# Fitting a nanobody to a site of rings and charges

How can one binder cover aromatic side chains while satisfying the charged groups beside them? Burying a ring is usually favorable, but taking water away from a carboxylate is costly unless a polar partner replaces it. This site on the Activator of Hsp90 ATPase homologue 1/2-like C-terminal domain-containing protein from Alphaproteobacteria poses both problems. All structures and binding effects here are computed, not measured.

Target sequence: MLARTEKMADDELVIERVFDAPVALVWRIWSDPEHLKRWFGPADFTCPVFELDFREGGTYRAMIHADKYGDSWFGGTFAQIRPNEKIVMSFAWEEGSGETHDTTITVTFAEKDGRTVQRFRQAPFPDVESRDSHYDGWSECLDKGLAYGERLAGEA

Starting nanobody: QVQLQESGGGLVQAGGSLRLSCAASGSSLSLFANGWYRQAPGKEREQVAGISRAGLTYYADSVKGRFTISRDNDTVYLQMNSLKPEDTAVYYCAAKLNIFGLKAPDSEYWGQGTQVTVSS

Modelled complex:
């Protein structure tokens, strides 16, 4: 696994993944709720619900599930969508599921030599404990996305 | 279901070192964020070090550069160097199911503590 070391401010997380796949395929796993439901969530979670209006100003609402945690609902609104290049969306857990503080997620994609560099950033977090717990969650989630995307690429 | 037991505490002279261990039984530590906490007489418990599930580390300012947290599958360690009398406390390890800021029932497990005493 390629791990890029990048300095993070205390209130942000940044995670980079490199897919052996073209950018259009990686974009599709982010833009299609049937794909999202197959990979979203940390290692011990599933994603039974992903409602998605994938357009600027559209909303999303999703739920991940693990037996120890139950149902955990989250959602937000897309501020920017540049096909195959960039997604900017708000993110917050719903009341009763997790931390309700609003954050912004920015995902960028760049294709180089048939591979896609995906950069995932989320900020601001209220403290380092919140940031670290979300880093743990996204790190595992994005590992699943990487494996899923490369599996789809191999099936093409 | 997870049980934690600290060891490695004791009496040490200022400037000395100790290595604390926290053995887990009942489950692997790989699904947990882990931490070391301490409580001196008359003071509140404070976190001195932590390691997230993905391996991000945290240290209180009072121990930065002197303490190092590490972990394998069954054990969390705290290497304590350049010890000072102010480090005297009961040290506790903890394992917490804390991912995405989500909490589970019975999400925190604590050891019974090990005494560290630093003499001048």
């Amino acid at each position: 696994m390629l791990a890029r070391t990048e300095k993070m401010a205390d209130d942000e997380l940044v995670i980079e993944r490199v897919f052996d796949a073209p950018v259009a395929l990686v974009w599709r796993i982010w833009s299609d709720p049937e794909h999202l439901k197959r990979w979203f969530g940390p290692a011990d979670f599933t994603c039974p619900v992903f409602e998605l209006d994938f357009r600027e100003g559209g909303t999303y609402r999703a739920m991940i599930h693990a037996d120890k945690y139950g149902d955990s609902w989250f959602g937000g609104t897309f501020a920017q969508i540049r096909p195959n290049e960039k997604i900017v969306m708000s993110f917050a857990w719903e009341e009763g599921s997790g931390e309700t503080h609003d954050t912004t997620i920015t995902v960028t994609f760049a294709e180089k030599d048939g591979r896609t560099v995906q950069r995932f950033r989320q900020a601001p977090f209220p403290d380092v404990e919140s940031r670290d717990s979300h880093y743990d969650g996204w790190s595992e989630c994005l590992d699943k996305g990487l494996a899923y995307g490369e599996r789809l690429a191999g099936e093409a | 279901q997870v049980q934690l037991q600290e060891s490695g505490g004791g009496l040490v002279q200022a400037g000395g070192s100790l290595r604390l261990s926290c053995a887990a039984s009942g489950s692997s530590l790989s699904l947990f964020a882990n931490g070391w906490y301490r409580q001196a007489p008359g003071k509140e418990r404070e976190q001195v070090a932590g390691i997230s599930r993905a391996g991000l580390t945290y240290y209180a300012d009072s121990v930065k550069g002197r303490f190092t947290i590490s972990r394998d599958n069954d054990t969390v360690y705290l290497q304590m160097n350049s010890l000072k009398p102010e480090d005297t406390a009961v040290y506790y390890c903890a394992a917490k199911l804390n991912i995405f800021g989500l909490k589970a029932p019975d999400s925190e497990y604590w050891g019974q503590g090990t005494q560290v005493t630093v003499s001048s």

Numbering is sequential along each chain, not by antibody convention. Initially, the binder's CDR2 loop meets target Asp44, Asp132, Tyr135, Asp136 and Glu140. In its CDR3 loop, Ile99, Phe100 and Leu102 cover a patch including target Pro42, Phe45, Tyr69, Trp93 and Trp138. Each mutant is built from, and compared with, the best design so far.

## 1. Positions 53 and 101

What follows from changing arginine 53 to histidine and glycine 101 to leucine?

The pair is predicted to be deleterious. His53 hydrogen-bonds to target Glu140 but lacks arginine's salt bridges to Asp44 and Glu140. Leu101 adds packing against target Glu129, Ser130 and Ser133, while binder Phe100 loses backbone hydrogen bonds. Either substitution could be responsible.

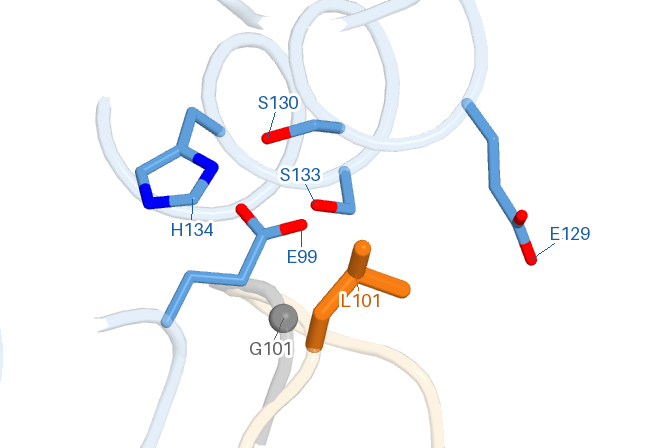
Glycine 101 to leucine near target Glu129, Ser130 and Ser133, with the old residue gray, the new orange and the target blue. In every panel, a dashed line is a polar contact in that particular model; the text counts only contacts that most of the models share.

## 2. Position 33

How does alanine 33 to valine fare?

It brings a predicted gain and is carried forward. This CDR1 position, previously without steady contact, now grazes target Asp136, and binder Leu31 comes to rest against target Asp44. The benefit may be indirect, through loop positioning.

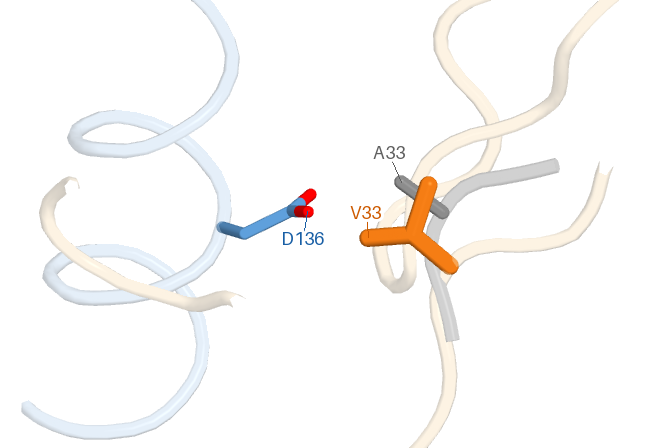
Alanine 33 to valine beside target Asp136.

## 3. Positions 56 and 102

What about leucine 56 to tryptophan with leucine 102 to proline?

The predicted loss is large. Leu56 previously met target Asp132 and Tyr135, and Leu102 covered target Phe45, Tyr69, Ser72 and Trp93. The mutant cannot be placed reliably, so no new contacts are available to explain it.

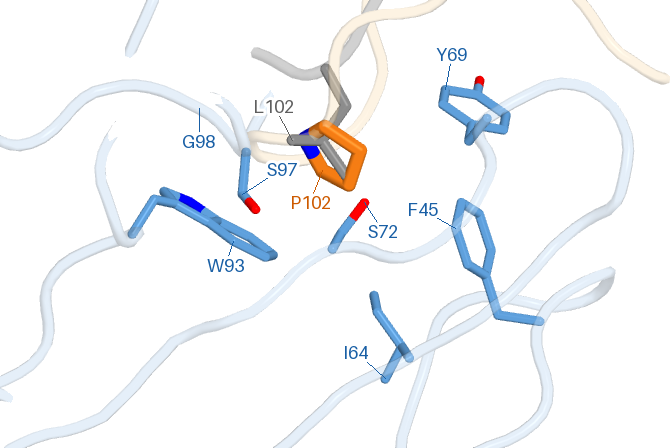
Leucine 102 to proline, with target Phe45, Tyr69 and Trp93.

## 4. Positions 31 and 100

What do leucine 31 to isoleucine and phenylalanine 100 to methionine do?

Together they are predicted to be neutral, and neither is kept. Binder residue 31 shifts from target Asp44 to Lys68. Methionine retains the ring's packing partners except target Ile64, suggesting that a flexible nonpolar chain can fill much of this pocket.

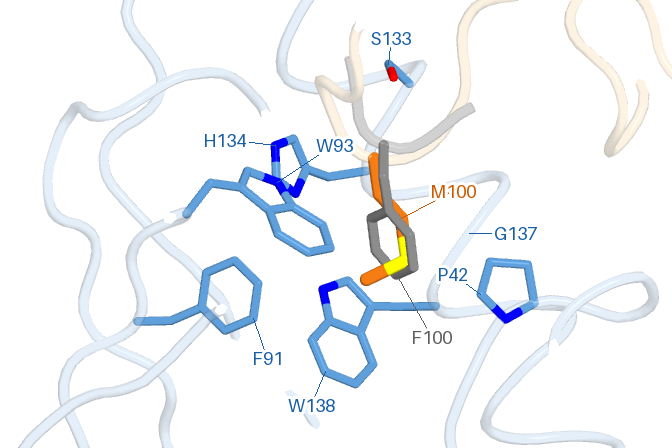
Phenylalanine 100 to methionine among target Pro42, Trp93 and Trp138.

## 5. Positions 98 and 108

What is the effect of asparagine 98 to isoleucine with glutamate 108 to aspartate?

This mutant is predicted to be beneficial, and both substitutions stay. Residue 98 trades a hydrogen bond to target Ser133 for glancing contact with Ser133 and Tyr69. Residue 108 has no steady partner in either form. These contacts do not explain the gain.

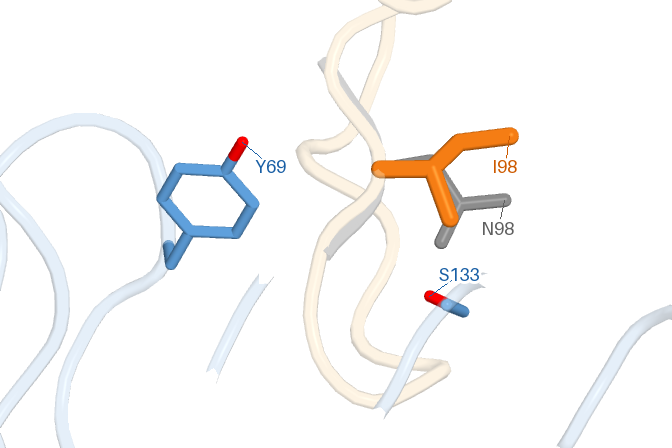
Asparagine 98 to isoleucine near target Tyr69 and Ser133.

## 6. Positions 56 and 100

How does leucine 56 to phenylalanine combine with phenylalanine 100 to methionine?

A predicted loss results. Phe56 reaches additional target residues, Arg4 and Met8, while Met100 again misses target Ile64. Methionine's earlier appearance in a neutral pair casts suspicion on Phe56, although neither substitution is isolated.

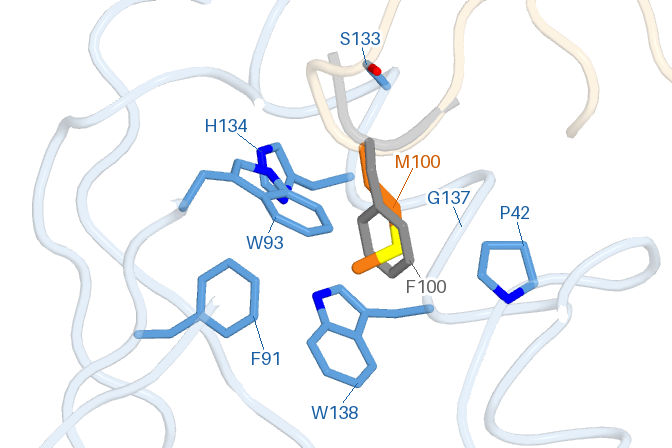
Phenylalanine 100 to methionine, with target Trp93, His134 and Trp138.

## 7. Position 56

What happens on changing leucine 56 to glutamate?

The substitution is predicted to be deleterious. Packing against target Asp132 and Tyr135 dwindles to a brush with Tyr135, and binder Ala54 stops packing against target Asp136. A carboxylate is probably unwelcome beside these aspartates.

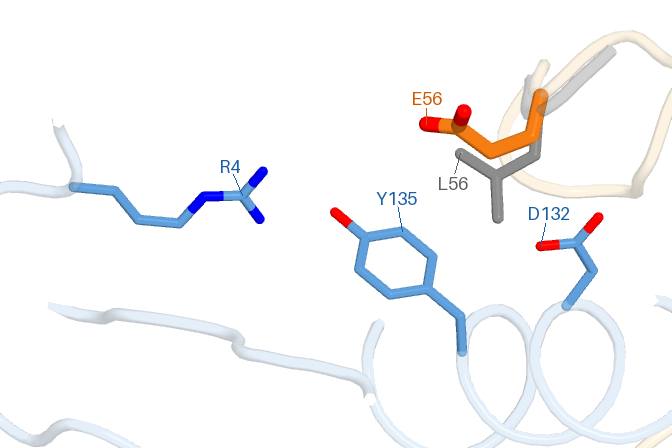
Leucine 56 to glutamate near target Arg4, Asp132 and Tyr135.

## 8. Positions 100 and 102

How do phenylalanine 100 to tyrosine and leucine 102 to threonine fare?

They are predicted to be strongly deleterious, and no trustworthy complex emerges. Both original side chains lay against target Trp93. Introducing hydroxyls into this largely nonpolar region may be costly, but their effects cannot be separated.

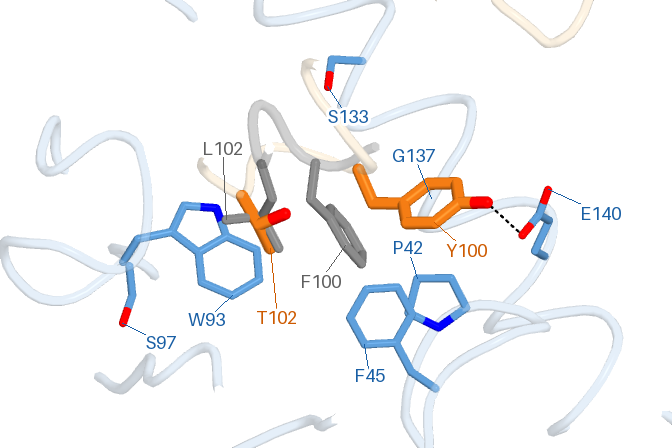
Phenylalanine 100 to tyrosine and leucine 102 to threonine, with target Pro42, Phe45 and Trp93.

## 9. Positions 97 and 102

What comes of leucine 97 to aspartate with leucine 102 to phenylalanine?

The outcome is a predicted loss. Asp97 adds a salt bridge to target Lys68 and a hydrogen bond to Tyr69, and Phe102 adds contact with target Phe45. However, binder Leu31 and Arg53 both lose hold of target Asp44, which may outweigh the additions.

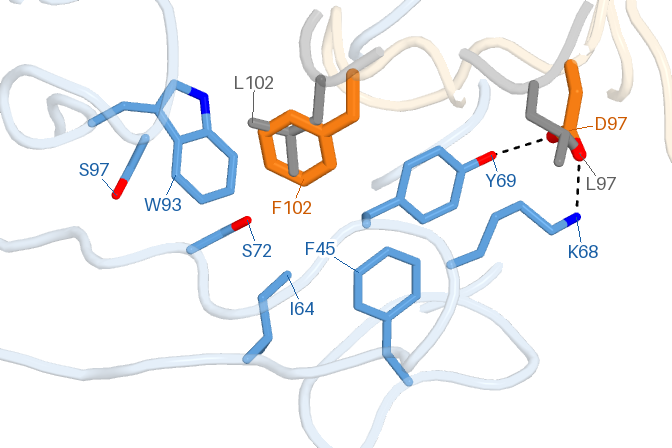
Leucine 97 to aspartate and leucine 102 to phenylalanine near target Phe45, Lys68 and Tyr69.

## 10. Positions 56 and 97

What about leucine 56 to isoleucine with leucine 97 to proline?

This combination is predicted to be deleterious. Ile56 keeps leucine's partners, and Pro97 adds target Tyr69. Elsewhere, binder Ala104 leaves target Lys68 and Tyr69, and binder Leu102 leaves target Ser72. Proline may reshape CDR3, though isoleucine cannot be cleared.

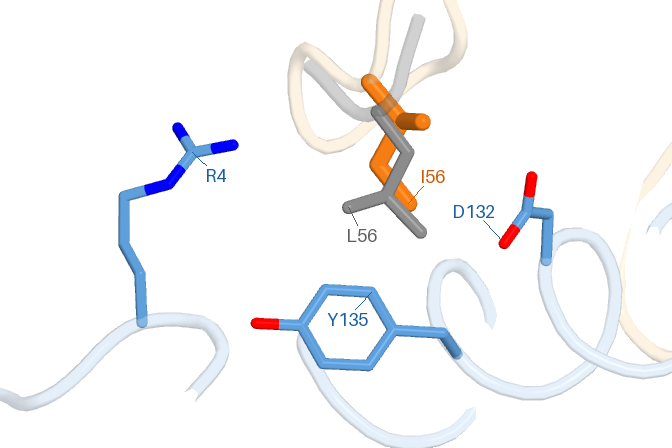
Leucine 56 to isoleucine beside target Arg4, Asp132 and Tyr135.

## 11. Positions 99 and 107

What follows from isoleucine 99 to valine and serine 107 to glycine?

There is a predicted gain, and both are carried forward. Valine keeps contact with target Pro42, Phe45, Tyr69 and Asp136, giving up Gly137. Residue 107 makes no steady contact before or after. An easier fit or a freer loop might contribute, but the contacts do not settle it.

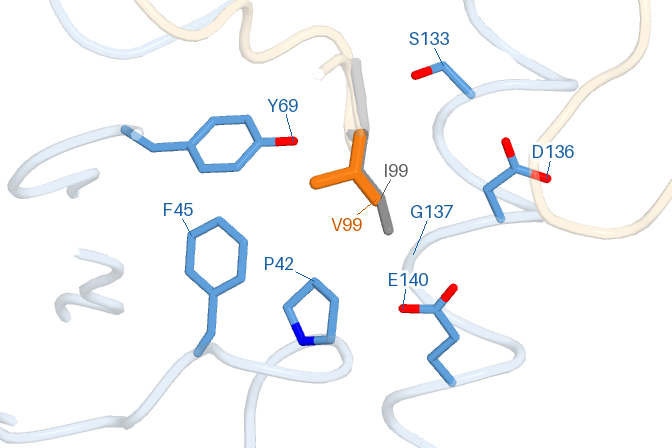
Isoleucine 99 to valine among target Pro42, Phe45, Tyr69 and Asp136.

## 12. Position 99

How does valine 99 to glycine fare?

A large predicted loss follows. Glycine abandons valine's packing partners and only grazes target Ser133, while binder Leu31 and Ala54 also lose packing. A nonpolar side chain here appears to help seat the other loops too.

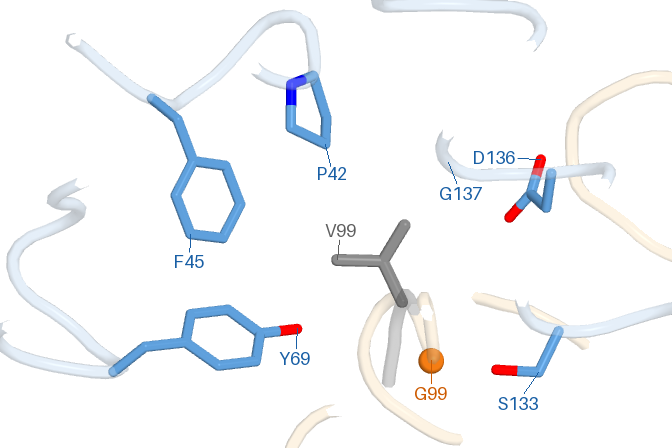
Valine 99 to glycine, with target Pro42, Phe45, Tyr69 and Ser133.

## 13. Positions 53 and 100

What do arginine 53 to histidine and phenylalanine 100 to tyrosine do?

They are predicted to be strongly deleterious, leaving the binder's placement uncertain. Plausible causes are removing arginine's salt bridge to target Glu140 and bringing a hydroxyl into the pocket by target Trp93 and Trp138. Both substitutions appear in earlier losing pairs, but never alone.

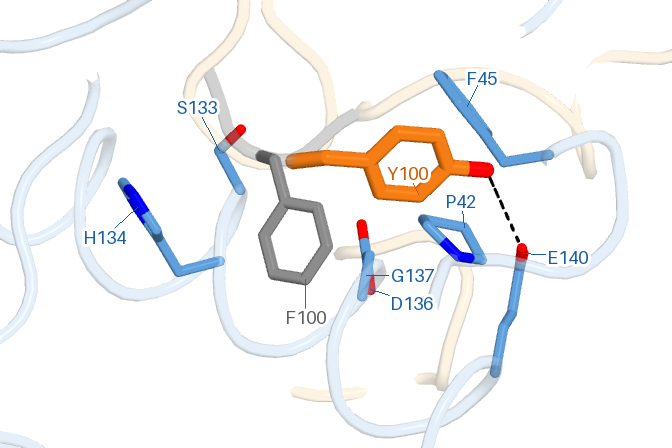
Phenylalanine 100 to tyrosine, with target Pro42, His134 and Gly137.

## 14. Positions 56 and 99

How does leucine 56 to arginine combine with valine 99 to histidine?

The mutant shows a large predicted loss. Arg56 forms salt bridges to target Asp132 and Asp136. His99 hydrogen-bonds to target Glu140 but relinquishes Phe45 and Tyr69. The new polar contacts seem not to repay the lost packing, though either substitution could dominate.

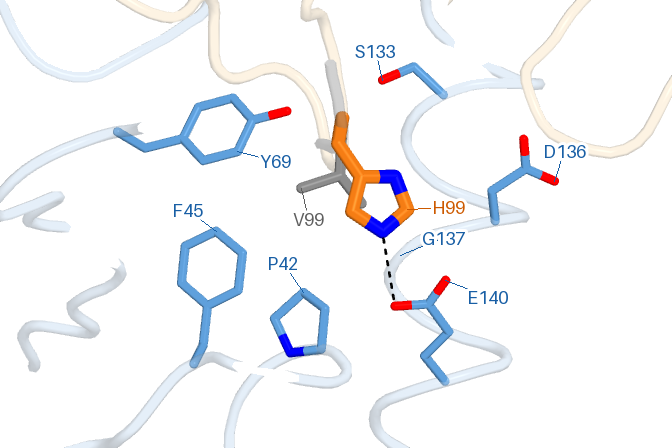
Valine 99 to histidine near target Phe45, Tyr69 and Glu140.

## 15. Position 56

What is the effect of leucine 56 to serine?

It is predicted to be strongly deleterious. Leucine rests against target Arg4, Asp132 and Tyr135, whereas serine holds no steady contact. Together with the glutamate result, this suggests that nonpolar bulk matters here.

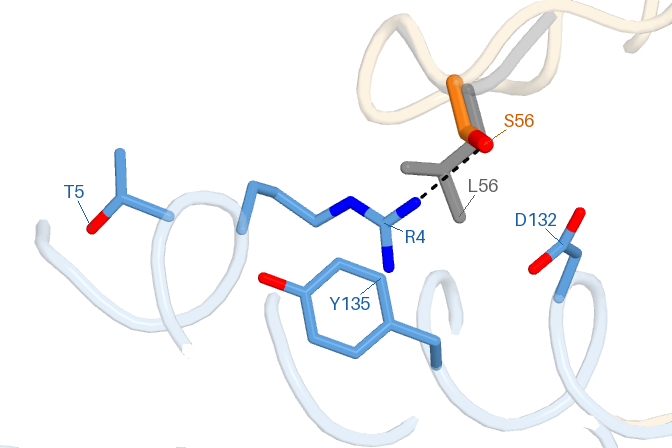
Leucine 56 to serine, with target Arg4, Asp132 and Tyr135.

## 16. Position 54

What happens on changing alanine 54 to glycine?

The result is a predicted loss. The backbone hydrogen bond to target Asp136 survives, but packing against Tyr135 and Asp136 disappears. Alanine's methyl probably fills useful space, and glycine may also loosen CDR2.

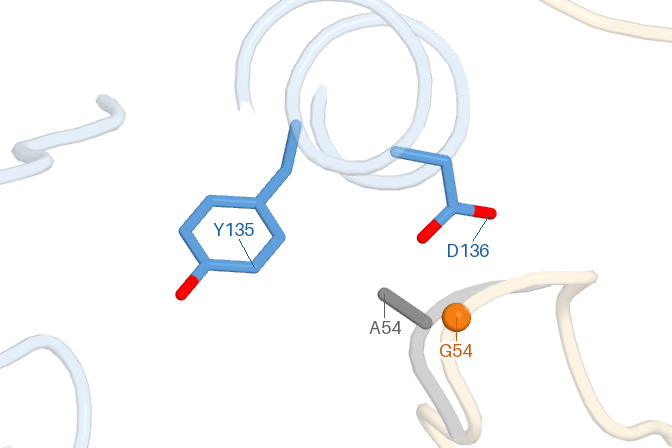
Alanine 54 to glycine beside target Tyr135 and Asp136.

## 17. Position 105

What comes of proline 105 to phenylalanine?

It is predicted to be neutral and is not kept. Light contact with target Lys68 and Tyr69 gives way to a hydrogen bond between the backbones of binder residue 105 and target Lys68. The ring finds no packing partner, which may explain why little changes.

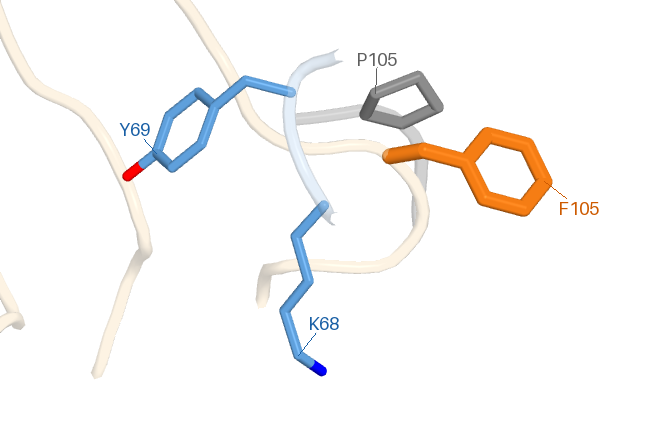
Proline 105 to phenylalanine near target Lys68 and Tyr69.

## What this target wants

The best design overall carries alanine 33 to valine, asparagine 98 to isoleucine, isoleucine 99 to valine, serine 107 to glycine and glutamate 108 to aspartate. Its predicted gain over the start is large, and its interface is modelled with confidence.

Final sequence: QVQLQESGGGLVQAGGSLRLSCAASGSSLSLFVNGWYRQAPGKEREQVAGISRAGLTYYADSVKGRFTISRDNDTVYLQMNSLKPEDTAVYYCAAKLIVFGLKAPDGDYWGQGTQVTVSS

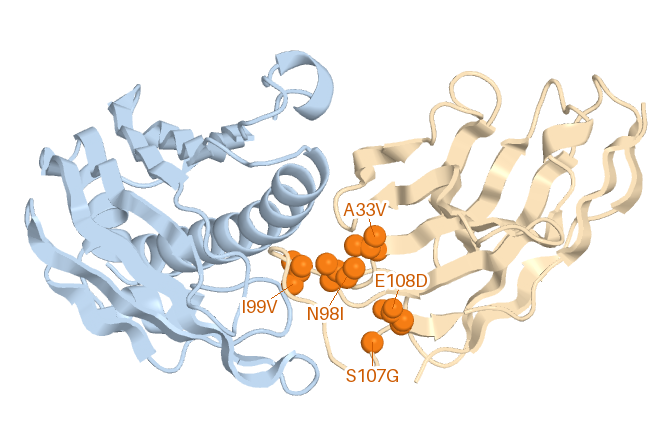
The final complex, with the target pale blue, the binder pale orange and side chains that differ from the start as orange spheres.

The predictions favor a nonpolar CDR3 core on the binder: compact Val99 against target Pro42, Phe45 and Tyr69, Phe100 in the pocket by target Trp93 and Trp138, and Leu102 across the neighboring rings. Methionine may be tolerated at position 100.

In CDR2, they favor Ala54's methyl and Leu56's aliphatic bulk against target Tyr135, while retaining Ser52 and Arg53 as polar partners for target Asp136 and Glu140. They also favor binder Val33, despite its slight contact.

They argue against glycine at binder positions 54 and 99, and against serine or glutamate at 56. Paired substitutions suggest, less certainly, avoiding histidine at 53 or 99, tyrosine at 100 and replacements for Leu102. Extra contacts, even salt bridges, do not by themselves ensure a predicted gain.